Replacements in a nanobody directed at a bacterial DUF192 protein

A loop tryptophan is the most distinctive residue of the site studied here, on a bacterial DUF192 domain-containing protein. All structures and binding outcomes below are computed predictions, not measurements.

Target sequence: MVLEPEGAPPVEVRVEVADTPAARQRGLMFRRHMPRDAGMLFIFPRAEPRSFWMRNTFLALDILFIGADRRVVGVVEHASPLTDDSRAVEADSQYVLEVHAGFARTHSLSTGTPVRFTGLPEE

Starting nanobody: QVQLVESGGGLVQAGGSLRLSCAASGITGRIFYMAWYRQDPGKQRALVARIFSSGRIVYDDSVKGRFTISRDNAKNTVHLQMNSLKPEDTAVYYCNALDITNPEGYWGQGTQVTVSS

Computed backbone of the complex, before any changes:
């Protein structure tokens, strides 16, 4: 997938897709390693507010909430590993991207950033 | 086990009122929001009203000024007061809750609302 921040270079992320209930519940739990340019893309059937937690998650993550219009609607930076604390944004999202902590700041990713899914038709 | 149980549906004449209630039990995480959705035959479920734990409320434009969502935090209960009902409000209404432990959320079994002209 590609994120296109205003005033900064486009960013390509290689994503593992979680598009089933079981895959979304597991997420990146128990993962000890992930490439710096990799992440997990969560796909939901509807645009709704989402809540994510870091239970059993060893990686420190940034969480990007993406609307049905394929624009970032919220960013949670530096979600701490191994916590039951939830991370939530009240805006509707249909997609959620989890990447390494610091990724959003490094690439100037913020609310409103356009997103493209490479290899998928736009609908 | 989590259960959402809807009540208060039924048949009512146009211009009438109904009050839907949804009681949530077995939720172990903090609730982020509770909501009412409706489903028309052959369509996906659509939001009617949502109330966040913050107290923020969202309504579908078609029900603003006619429907009121409210929440009883002590009982994990959400209500939908439906006033000035129209035939187009006829649908199955579903209770929905999202807590921190389940990204899929929880759904009730639905309650039928029928508004006759």
């Amino acid at each position: 997938m590609v994120l296109e921040p205003e005033g900064a270079p486009p960013v390509e992320v290689r994503v593992e897709v979680a598009d089933t209930p079981a895959a979304r519940q597991r997420g990146l739990m128990f993962r000890r390693h992930m490439p710096r340019d990799a992440g997990m893309l969560f796909i939901f059937p509807r645009a709704e507010p989402r809540s994510f937690w870091m239970r059993n998650t060893f990686l420190a993550l940034d969480i990007l909430f993406i609307g049905a219009d394929r624009r970032v609607v919220g960013v949670v930076e530096h979600a701490s590993p191994l916590t039951d604390d939830s991370r939530a944004v009240e805006a509707d999202s249909q997609y959620v991207l989890e990447v390494h902590a610091g990724f959003a700041r490094t690439h100037s990713l913020s609310t409103g950033t356009p997103v493209r899914f490479t290899g998928l038709p736009e609908e | 086990q989590v259960q959402l149980v809807e009540s208060g549906g039924g048949l009512v004449q146009a211009g009438g009122s109904l009050r839907l209630s949804c009681a949530a039990s077995g939720i172990t995480g903090r609730i982020f929001y509770m909501a009412w959705y409706r489903q028309d035959p052959g369509k996906q479920r659509a939001l009617v009203a949502r109330i966040f734990s913050s107290g923020r409320i969202v309504y579908d434009d078609s029900v603003k000024g006619r429907f009121t969502i409210s929440r009883d935090n002590a009982k994990n209960t959400v209500h939908l007061q439906m006033n000035s009902l129209k035939p187009e409000d006829t649908a199955v209404y579903y209770c929905n809750a999202l807590d921190i432990t389940n990204p899929e959320g929880y759904w009730g079994q639905g309650t039928q609302v029928t508004v006759s002209s």

Numbering is sequential along each chain, not by an antibody scheme. The nanobody's CDR3 reaches the tryptophan, target W53, and a helix carrying target P21, R24 and Q25. CDR1 and CDR2 meet the target loops around P49 and E90. Each variant is made from the template, the best design so far, and compared with it.

1. R30P changes a CDR1 residue with no stable target contact, and E104D shortens a CDR3 acid that rests on target P21 and forms a salt bridge with target R24. The pair tends to improve predicted binding and enters the template. D104 keeps these contacts, P30 makes none, and binder P103 gains a backbone hydrogen bond to target R50. A stiffer loop or a less mobile salt bridge could be responsible.

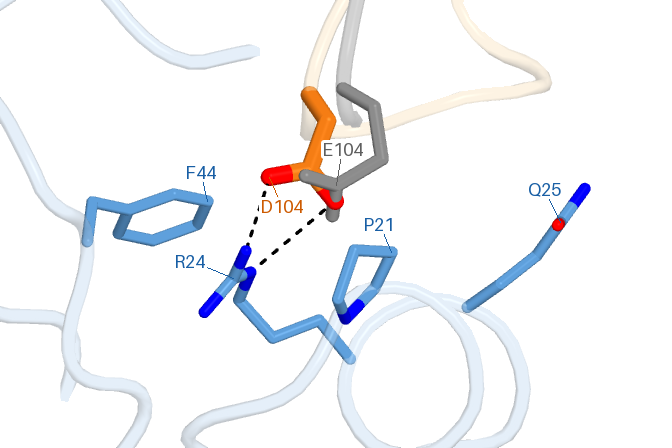
E104D near target P21, R24, Q25 and F44, with the old side chain gray, the new one orange and target residues blue. Dashes in these pictures mark polar contacts in a single prediction; the text goes by what most predictions agree on, which may be fewer bonds.

2. Y33A removes a CDR1 ring that lies against target P49, while D104R reverses the charge facing target R24. The variant is predicted to perform far worse than the template, with no reliable pose. Lost packing and repulsion between arginines are both plausible causes.

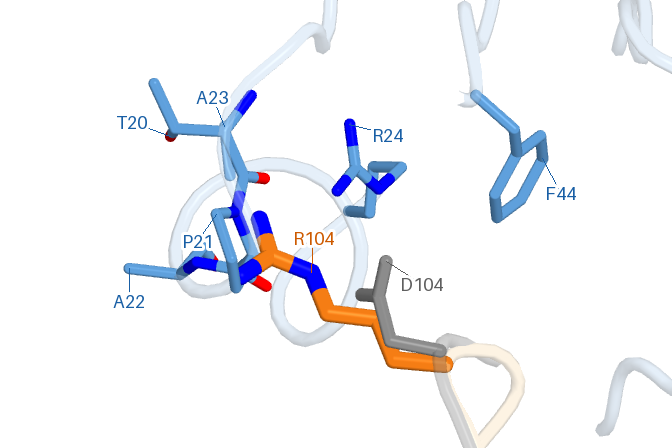
D104R, laid onto the template's pose, near target P21, R24 and F44.

3. I100V trims a methyl group from a CDR3 residue touching target W53, D85 and S86. It appears beneficial to predicted binding and is carried forward. Valine retains target W53 and S86 but leaves D85, and binder L98 regains contact with target R50. The smaller side chain may let the loop settle more comfortably.

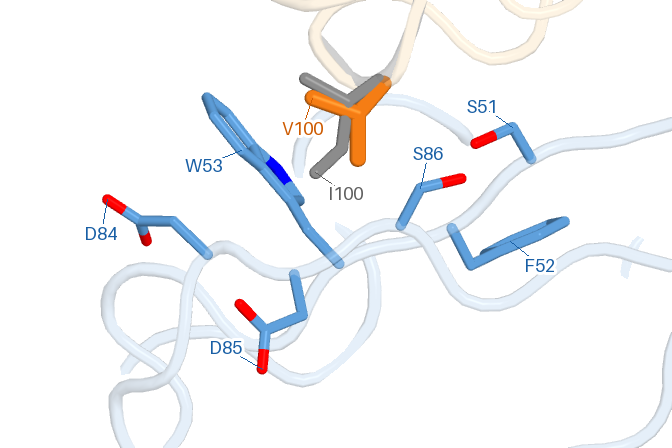
I100V among target F52, W53, D85 and S86.

4. R56S replaces a CDR2 arginine that forms a salt bridge with target E90. The computed verdict on binding is steady, and the template keeps arginine. Serine hydrogen-bonds to the same glutamate, suggesting that a neutral donor can stand in for the charge.

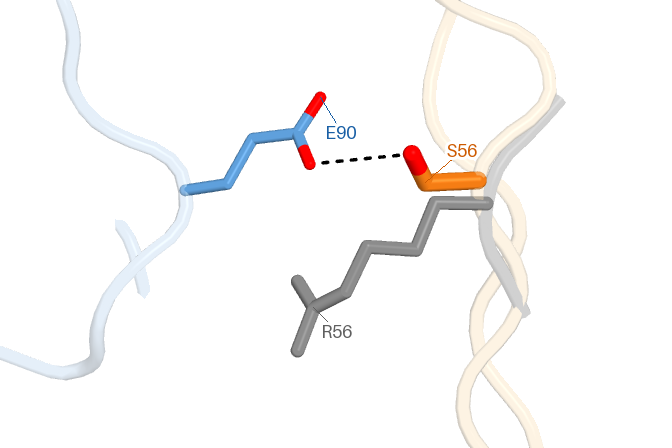
R56S beside target E90.

5. Consider V100L, which enlarges the residue against target W53 and S86, together with D104V, which removes the acid paired with target R24. Predicted binding worsens sharply, and no dependable pose emerges. Valine cannot form the salt bridge and leucine may fit poorly, but this variant cannot separate the two effects.

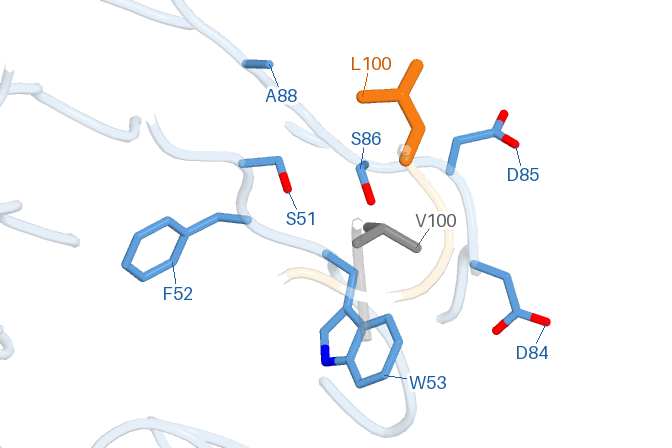
V100L near target F52, W53 and S86.

6. P30R restores arginine where proline makes no stable contact, and V100T puts a hydroxyl into the side chain touching target W53 and S86. The variant performs worse than the template in the prediction. R30 only grazes target D84, D85 and S86, T100 loses target W53, and binder Y33 loses a hydrogen bond to the backbone of target P49. Threonine may be too polar for the tryptophan, though P30R could also contribute.

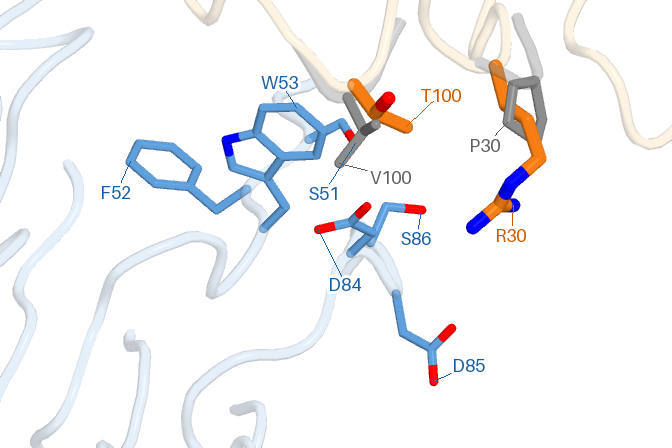
V100T and P30R, with target W53, D84, D85 and S86.

7. P103T replaces a CDR3 proline that nestles against target R24, Q25 and F44 and makes a backbone hydrogen bond to target R50. The replacement appears detrimental to modelled binding. Threonine hydrogen-bonds to target Q25 and touches target R24, F44 and F52, but the bond to R50 disappears. Binder F32 and L98 also lose target S51, and binder Y33 its hydrogen bond to target P49. Proline probably holds a loop shape worth more than the new polar contacts.

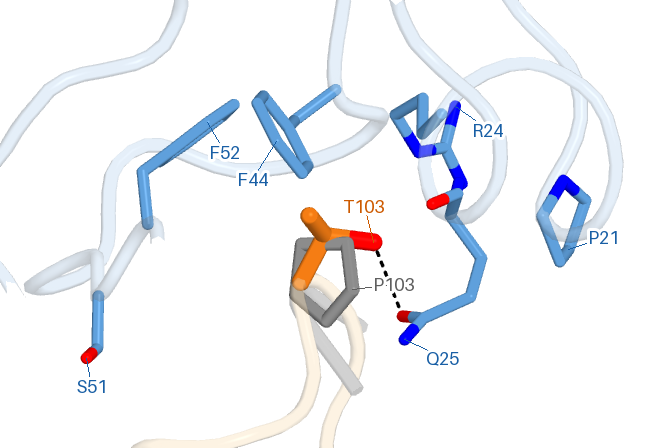
P103T among target R24, Q25, F44 and F52.

8. V100T now alters the valine against target W53 and S86 by itself. The predicted verdict is weaker binding. Threonine again keeps only target S86, and the hydrogen bonds from binder Y33 and P103 to target P49 and R50 are lost. Since threonine and valine are nearly the same shape, polarity is the likely fault, and it could account for variant 6 without P30R.

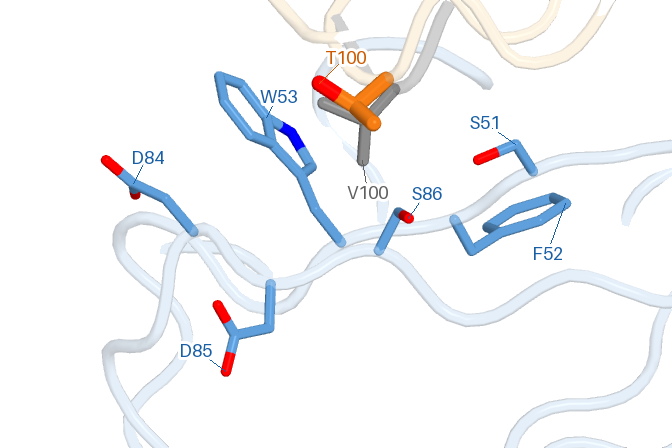
V100T near target W53 and S86.

9. Two CDR3 residues become serine in D99S and T101S. D99 only brushes target S51, while T101 rests on target W53 and makes a backbone hydrogen bond to target Q25. The pair tends to strengthen predicted binding and joins the template. The serines keep these contacts, while binder T28 now reaches target W53, and binder V100 and P103 reach target F52. Smaller residues may allow a closer approach to the aromatic pair, though neither replacement is tested alone.

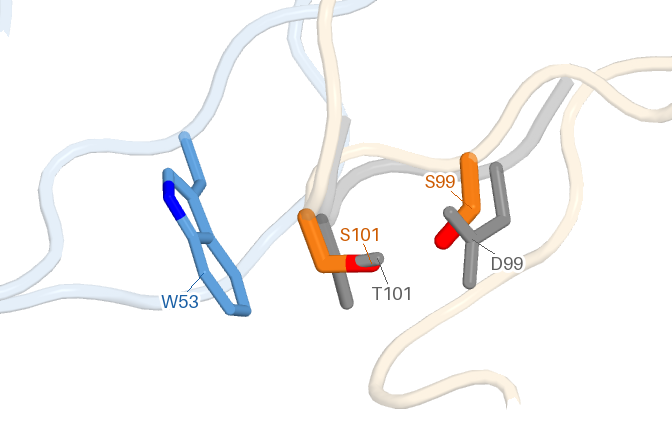
T101S and D99S, with target W53.

10. R56Y and D104W put aromatic rings in place of the residues that form salt bridges with target E90 and R24, respectively. The variant is expected to perform far worse than the template and yields no credible pose. Variant 4 makes the bridge to E90 look dispensable, so suspicion falls on the lost acid or the bulk of either ring.

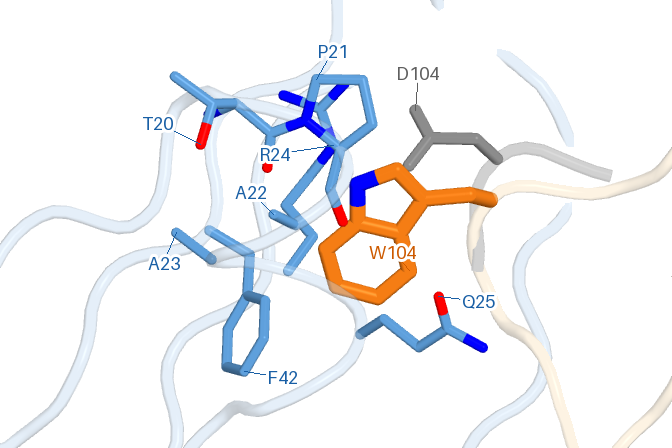
D104W, laid onto the template's pose, near target P21, R24 and Q25.

11. F32L removes the CDR1 ring that spans target P49, R50, S51, A88, V89 and E90. V100L accompanies it, at a position now touching target S51, F52, W53 and S86. Together they appear highly detrimental to predicted binding, leaving no trustworthy pose. Leucine is nonpolar like both residues it replaces, so shape is the likelier problem, at either position or both.

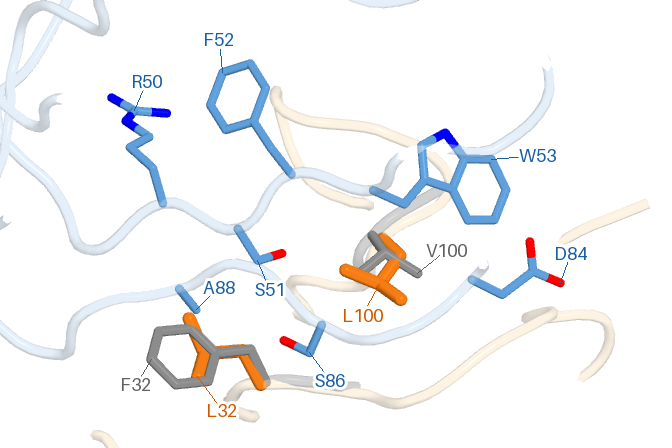
F32L and V100L near target R50, S51, W53 and A88.

12. G29A adds a methyl group to a CDR1 glycine that skims target W53, and D104N neutralizes the acid beside target P21 and R24. The computed verdict is much weaker binding. A29 packs against target W53, and N104 hydrogen-bonds to target R24 and the P21 backbone. However, binder T28, R56 and L98 lose packing with target W53, E90 and S51, respectively. Hydrogen bonds may be a poor substitute for the salt bridge, or alanine may distort CDR1.

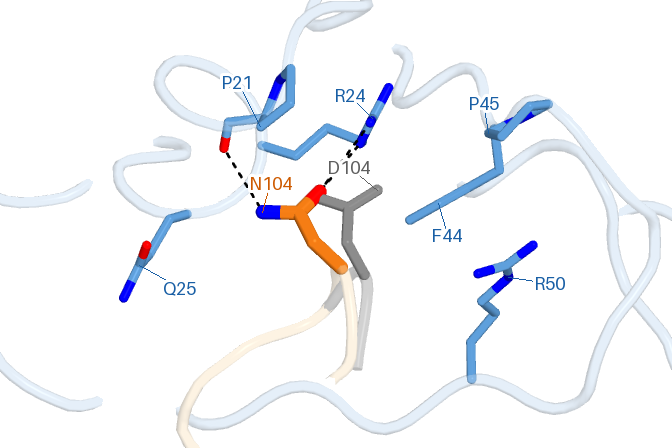
D104N near target P21, R24 and Q25.

13. Consider F32L with F52N, which remove the CDR1 ring spanning the target's P49 and E90 loops and a CDR2 ring resting on those same residues. Modelled binding falls steeply, and no convincing pose is found. The rings probably cover this patch jointly, although their separate contributions are unresolved.

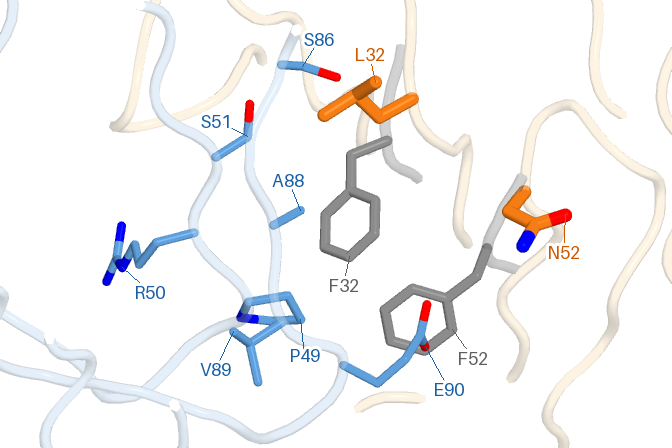
F32L and F52N near target P49, S51, A88 and E90.

14. V100L alone changes the valine that meets target S51, F52, W53 and S86. The variant is predicted to perform far worse than the template. Leucine touches the same residues, but binder T28 loses target W53 and binder P103 loses target F52. Its longer reach, with branching farther from the backbone, may push neighboring residues off the surface. This replacement could by itself explain variants 5 and 11.

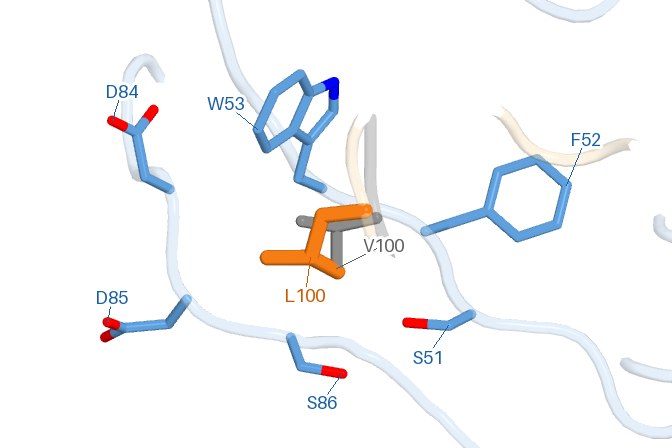
V100L among target S51, F52, W53 and S86.

15. T28I changes a CDR1 threonine lying on target W53, and S53D changes a CDR2 serine with no stable target contact. The pair appears favorable for predicted binding and is carried forward. I28 stays on the tryptophan, which plausibly suits a more hydrophobic partner. Binder D53 sits near the like-charged target E90, which offers no explanation for a gain. Neither replacement can be credited separately.

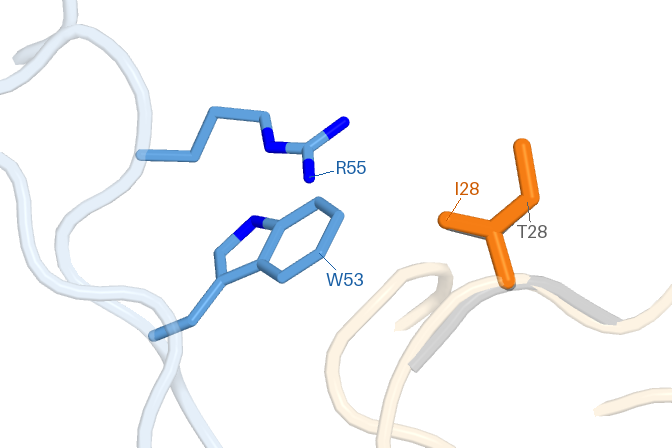
T28I near target W53 and R55.

16. F32L and V100T alter the ring bridging the target's P49 and E90 loops and the valine against target S51, F52, W53 and S86. The predicted verdict is far poorer binding. L32 retains target P49, S51 and A88 but not R50, V89 or E90. T100 loses target S51, and binder R56 no longer packs against target E90. The drop exceeds that for V100T alone on an earlier template, suggesting that leucine cannot cover the ring's footprint.

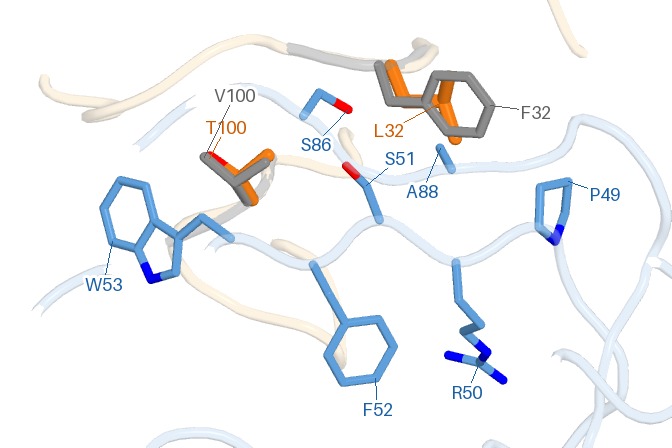
F32L and V100T near target P49, S51, W53 and A88.

The best design overall is variant 15, which carries T28I, R30P, S53D, D99S, I100V, T101S and E104D. It has a confidently modelled interface and is predicted to bind far better than the starting nanobody.

Final nanobody: QVQLVESGGGLVQAGGSLRLSCAASGIIGPIFYMAWYRQDPGKQRALVARIFDSGRIVYDDSVKGRFTISRDNAKNTVHLQMNSLKPEDTAVYYCNALSVSNPDGYWGQGTQVTVSS

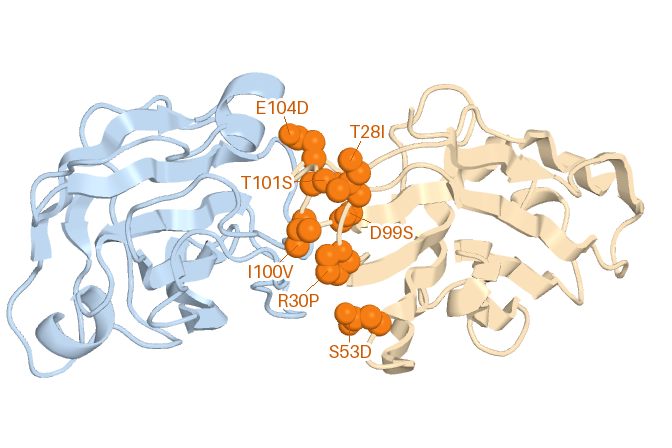
The final complex, with the target pale blue, the binder pale orange and side chains that differ from the start as orange spheres.

The predictions favor close, largely nonpolar packing around target F52 and W53. Binder position 100 gives the clearest evidence: compact valine does better than isoleucine or polar threonine, and much better than leucine. The best design surrounds it with serines at 99 and 101 and adds isoleucine at 28, although these were only tested in pairs.

At the target helix, the predictions favor proline at binder 103 and an acid at 104 facing target R24. Across the target's P49 and E90 loops, they favor keeping the binder's aromatic F32, Y33 and F52. The evidence for the acid and the rings comes from combined replacements. Binder 56 is more tolerant, with either arginine or serine engaging target E90. The changes to avoid are extra bulk or polarity at 100, loss of the proline at 103, and probably loss of the acid or the rings, even where a replacement offers new hydrogen bonds.